# Reshaping a minibinder against a cyanobacterial nucleotidyl transferase domain

The binder covers a largely helical surface of the target, where exposed hydrophobic side chains are bordered by charged ones. The target is a polymerase nucleotidyl transferase domain-containing protein from Cyanophyceae, possibly just one domain of it.

Target sequence: MNFTSSTSYHPQAEDTSIEADIYLFNRLRQLSFKDRLEIFAAHDRGVKKLSLAGVKMRNREAPIETIRLHFARAVLGDKFPEGFQPKGTDEKMWIQDSIALAGELHQIFESVNILYYVSGGVASSIHGEARSTRDLDLVISLEVGRVNIVVQTLETAGFYCLALSVENIKQGRERSLSITHTVTIANADLIIMDNSAFAISQMSRRILALVEGVSPFWVASREDMVLQKLMWGRGSQS

Starting binder, 74 residues in three helices: MSEEEKRILKILTSAFFTYKRMFGSAKRAKRELKRTIKFFFPEVDLDDISEDLDDEEFLLRLARKLHEFSERQR

The binder's first helix runs along target I39, A42, H43, L50 and M57. Its second helix and the following loop cover target V47, S51, G54 and R58, while its third helix meets target M57, R58 and R60.

All structures and binding changes here come from computational prediction, with nothing measured at the bench. Swaps are made in the template, meaning the best binder so far.

## 1. Positions 21 and 39

With R to A at position 21 and F to E at position 39, the mutant is expected to be a stronger binder. On helix 1, A21 gives up the arginine's salt bridge to target D35 but stays against target I39. On helix 2, E39 forms a salt bridge with target R134, where phenylalanine had no steady partner.

The binder shifts, bringing its F23 against target R131 and S132 and its T36 against target V47, while its Y19 loses a hydrogen bond to target H43. The new charge pair plausibly helps, though neither swap is tested alone. Both enter the template.

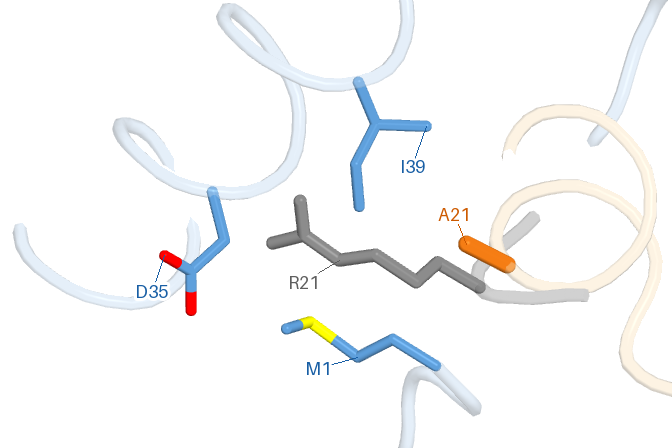
R to A at position 21 near target D35 and I39, with the old side chain gray, the new one orange and target residues blue. These views use one predicted model apiece and draw its polar contacts as dashes; the text counts only contacts that most of the models share.

## 2. Positions 4 and 39

E to K at position 4 with E to N at position 39 is predicted to be very harmful. In the template, these glutamates pair with target R60 and R134, respectively. Lysine reverses one charge and asparagine removes the other. The mutant cannot be placed reliably, so lost attraction to the arginines is only an inference. The template stays.

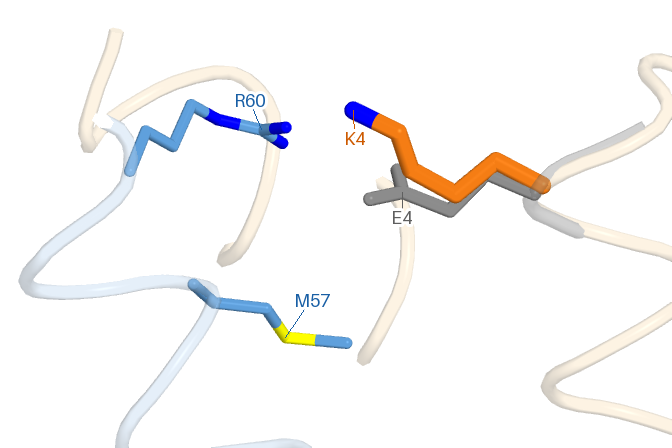
E to K at position 4, overlaid on the template's pose beside target M57 and R60.

## 3. Positions 41 and 74

The predicted effect of F to L at position 41 and R to F at position 74 is strongly negative. The template's loop residue F41 lies on target G54 and M57, and its terminal R74 rests against target R60 despite their like charges. No dependable pose emerges for the mutant. Leucine may cover the flat surface at the glycine less well than a ring, but either swap could be responsible. Neither is kept.

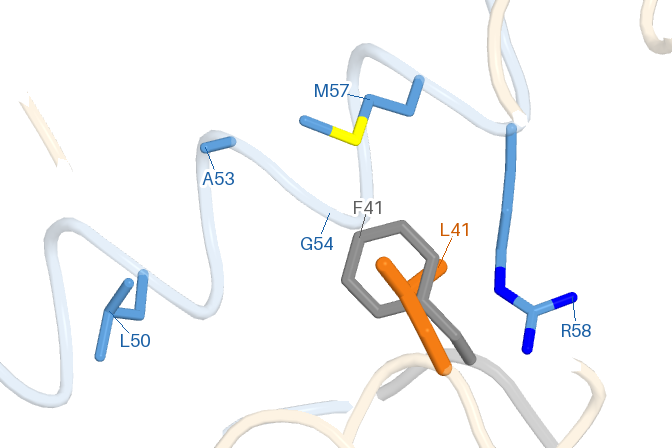
F to L at position 41, with target L50, G54, M57 and R58.

## 4. Positions 20 and 39

Combining K to I at position 20 with E to F at position 39 is expected to give a much weaker binder. Position 20, on helix 1, has no lasting target contact either way. Restoring F39 removes the bridge to target R134, the binder moves, and its T36 leaves target V47. This suggests that the acid matters, although the second swap clouds the comparison. The template is unchanged.

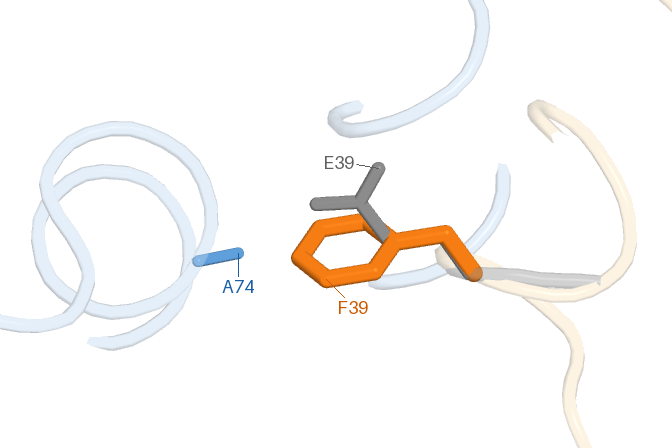
E to F at position 39 near target A74, with the template overlaid on the mutant's pose.

## 5. Positions 39 and 70

E to Q at position 39 and S to E at position 70 have a large negative predicted effect. Glutamine keeps glutamate's shape without its charge and only grazes target A74 and R134. On helix 3, E70 still touches target M57 but loses serine's hydrogen bonding to target R60. Evidently an acid near an arginine does not guarantee a salt bridge. Both swaps are dropped.

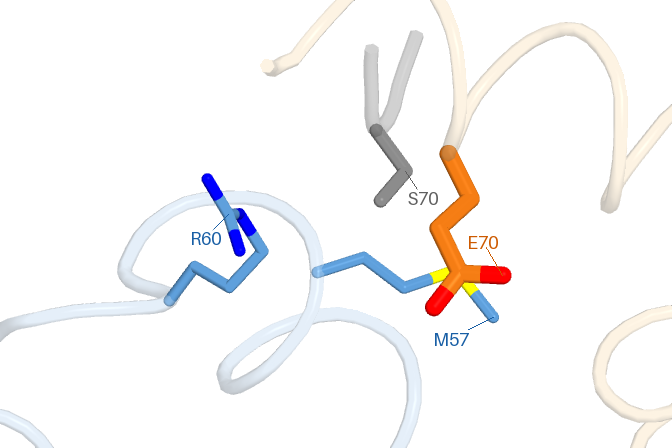
S to E at position 70, beside target M57 and R60.

## 6. Positions 17 and 43

A mutant carrying F to A at position 17 and E to D at position 43 is expected to bind far more weakly. In the loop, D43 loses the salt bridge to target R58, probably because aspartate is one carbon shorter. Position 17 on helix 1 has no steady target partner, though removing its ring could disturb the binder's fold. Binder M22 gains contact with target F40, but the mutant is set aside.

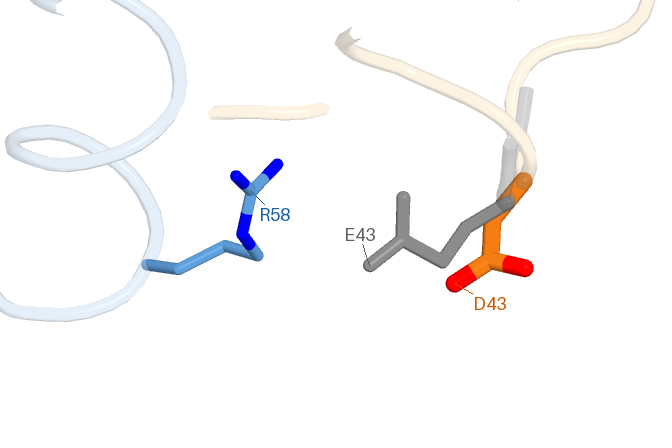
E to D at position 43, with target R58.

## 7. Positions 21 and 43

A to V at position 21, paired with E to D at position 43, is predicted to be very harmful. V21 rests on target I39 as alanine does, while D43 again misses target R58. Two poor mutants now share the shorter acid, strengthening the inference that reach matters as well as charge. The template keeps A21 and E43.

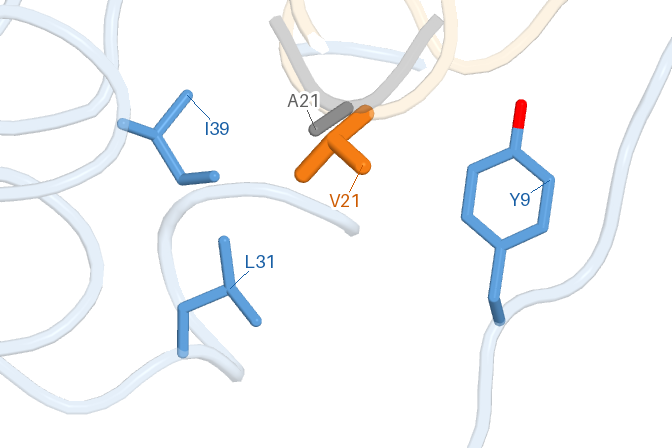
A to V at position 21 near target Y9, L31 and I39, with the template overlaid on the mutant's pose.

## 8. Positions 40 and 43

For F to V at position 40 with E to Y at position 43, the predicted effect is sharply negative. The template's F40, on helix 2, nestles against target V47, S51 and A74 and makes a backbone hydrogen bond to target R58. Valine probably underfills that space, and tyrosine lacks the charge that pairs with target R58. Without a trustworthy pose, these explanations remain tentative. Neither swap is retained.

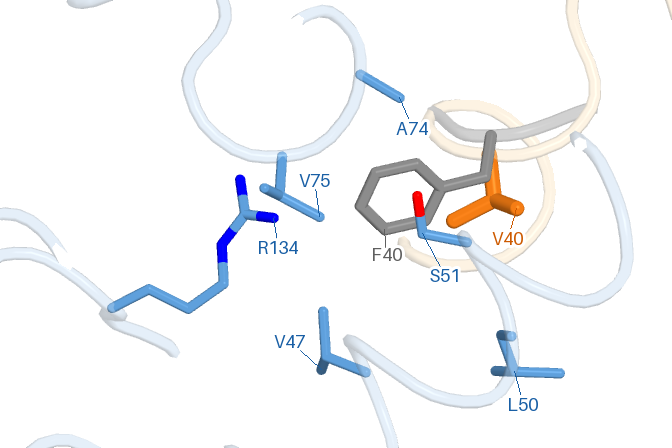
F to V at position 40, overlaid on the template's pose among target V47, S51, A74 and R134.

## 9. Positions 32 and 66

E to P at position 32 and L to F at position 66 yield what is expected to be a much weaker binder. P32 loses a faint contact with target S132, while F66 on helix 3 sits more fully against target M57. Binder Y19 regains its hydrogen bond to target H43, binder F41 trades target M57 for L50, and binder F23 leaves target A130 and R131. Proline may distort helix 2, or the new ring may displace binder F41. The template stands.

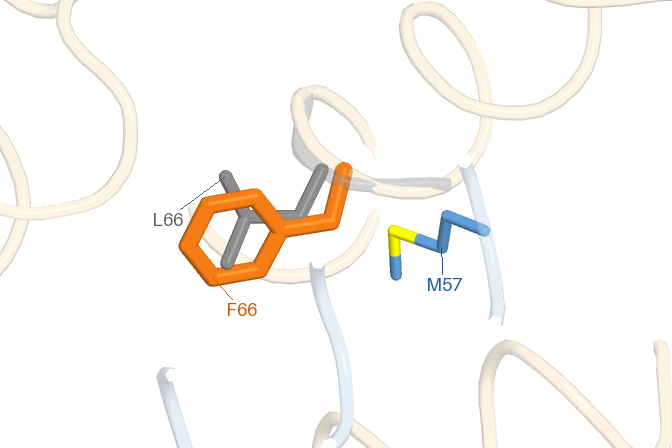
L to F at position 66 beside target M57, with the template overlaid on the mutant's pose.

## 10. Position 46

L to I at position 46 is predicted to be helpful. This loop residue has no steady target contact in either form, so direct contacts do not explain the gain. Elsewhere, binder M22 reaches target F40 and binder I37 meets target L50. Isoleucine branches closer to the backbone, which may adjust the loop and how the helices sit. I46 joins the template.

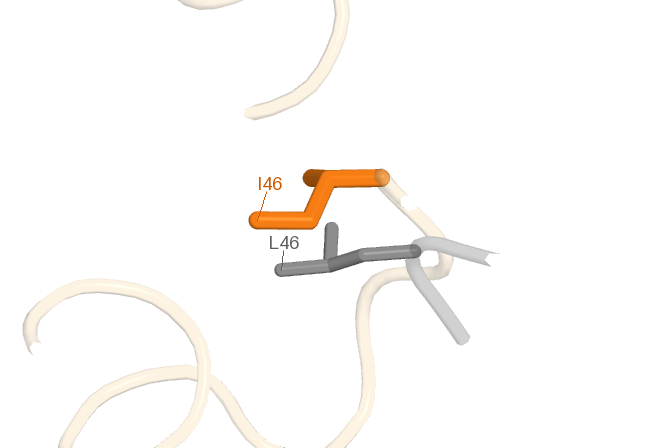
L to I at position 46, with no target residue close enough to draw.

## 11. Positions 11 and 36

The predicted effect of I to L at position 11 and T to V at position 36 is positive. On helix 1, L11 keeps target L50 and adds target K49. On helix 2, V36 stays against target V47, with a methyl replacing the hydroxyl, which should suit that nonpolar neighbour. Binder E32 and R35 also gain hydrogen bonds to target S132. The credit cannot be divided, and both swaps are carried forward.

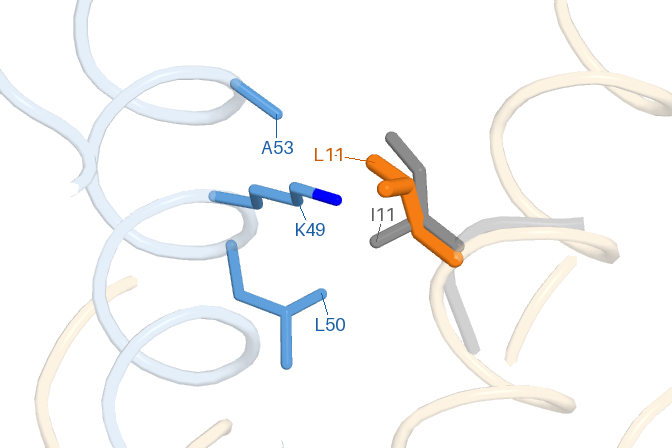
I to L at position 11, with target K49, L50 and A53.

## 12. Positions 22 and 70

M to T at position 22 with S to A at position 70 is predicted to be harmful. From helix 1, methionine spans target I39, F40, H43 and R131, whereas the shorter threonine only brushes target I39, H43 and A130. A70 keeps target M57 and the backbone hydrogen bond to target R60, but loses the bond from serine's hydroxyl. Either loss could matter, and the template retains M22 and S70.

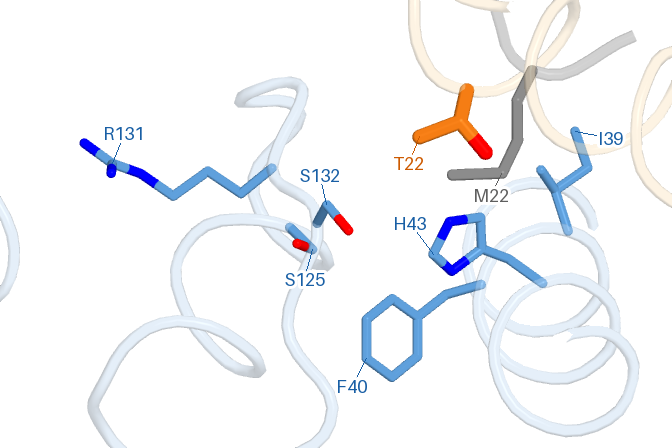
M to T at position 22, among target I39, F40, H43 and R131.

## 13. Positions 41 and 42

With F to E at position 41 and P to Y at position 42, the mutant is expected to be a far weaker binder. E41 abandons target G54 and M57 for a backbone hydrogen bond to target R58. Y42, replacing a proline that skims that arginine, takes over the vacated patch and hydrogen bonds to the backbone of target L50 and G54.

Binder F40 gains target V75 and binder Q73 gains target R58, but binder I37 leaves target L50 and binder E43 loses its salt bridge. The added contacts apparently cannot repay those losses, and the swaps are discarded.

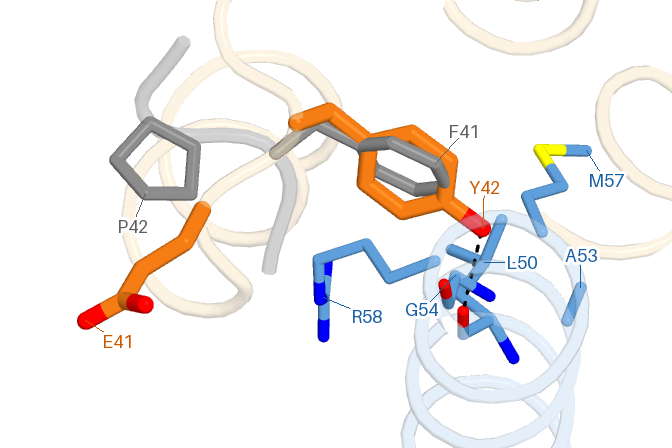
F to E at position 41 and P to Y at position 42 near target L50, G54, M57 and R58, with the template overlaid on the mutant's pose.

## 14. Positions 8 and 40

I to K at position 8 and F to T at position 40 are predicted to be severely harmful together. In the template, I8 on helix 1 lies against target M57, and binder F40 contacts target V47, S51, A74 and R134. Both swaps make hydrophobic contact points polar, a likely cost, though the mutant has no reliable pose to inspect. The template remains.

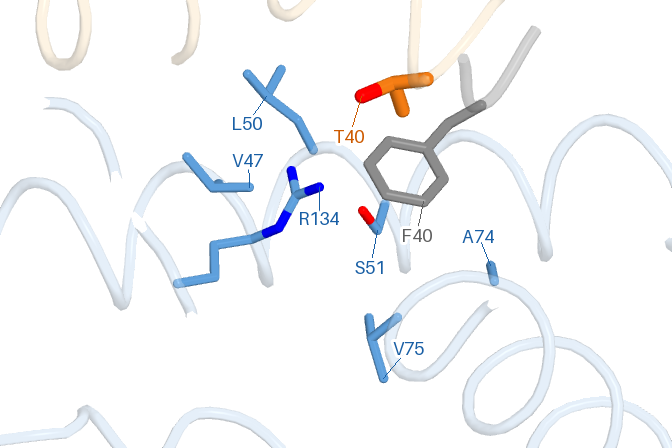
F to T at position 40, among target V47, S51, A74 and R134.

## 15. Position 39

E to F at position 39, on its own, has a strongly negative predicted effect. The salt bridge to target R134 disappears, the new ring scarcely reaches target A74, and binder F40 loses its contact with that alanine. This isolates glutamate's advantage over phenylalanine and supports the charge-pair reading of mutants 1, 2, 4 and 5. E39 stays.

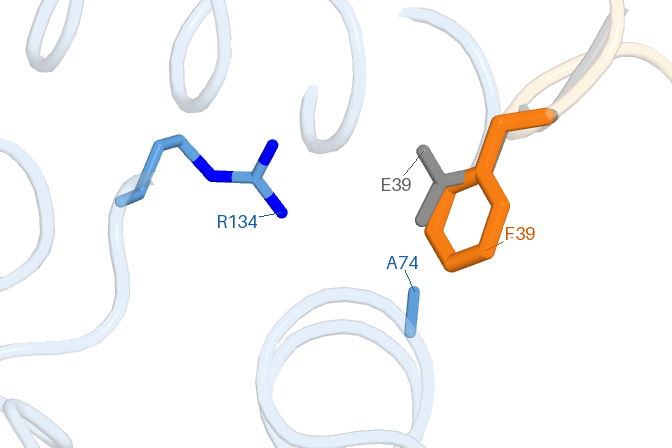
E to F at position 39, with target A74 and R134.

## The resulting design

Mutant 11 is the best overall, with a confidently modelled interface, and is expected to be a much stronger binder than the start. It carries L11, A21, V36, E39 and I46.

Final sequence: MSEEEKRILKLLTSAFFTYKAMFGSAKRAKRELKRVIKEFFPEVDIDDISEDLDDEEFLLRLARKLHEFSERQR

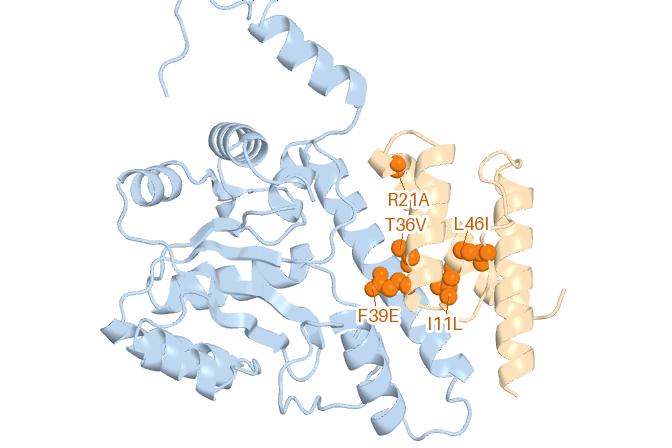
The final complex, with the target pale blue, the binder pale orange and side chains that differ from the start as orange spheres.

## What this target wants

The predictions favor a hydrophobic centre: aromatic rings at binder positions 40 and 41 over target V47, S51, G54 and M57, supported by aliphatic side chains at 8, 11, 36 and 37. A long nonpolar residue at 22 suits the patch around target I39 and H43, and isoleucine at 46 appears to help indirectly.

Around that centre, they favor glutamates facing arginines, with binder E39 at target R134, binder E43 at target R58 and binder E4 at target R60. Only E39 is tested alone. Serine at 70 supplies hydrogen bonding to target R60, as binder E32 and R35 do to target S132.

Judging mostly from paired swaps, the predictions argue against neutralizing, reversing or shortening those acids, replacing the central rings with smaller or polar groups, putting proline in helix 2, and adding bulk that displaces existing contacts.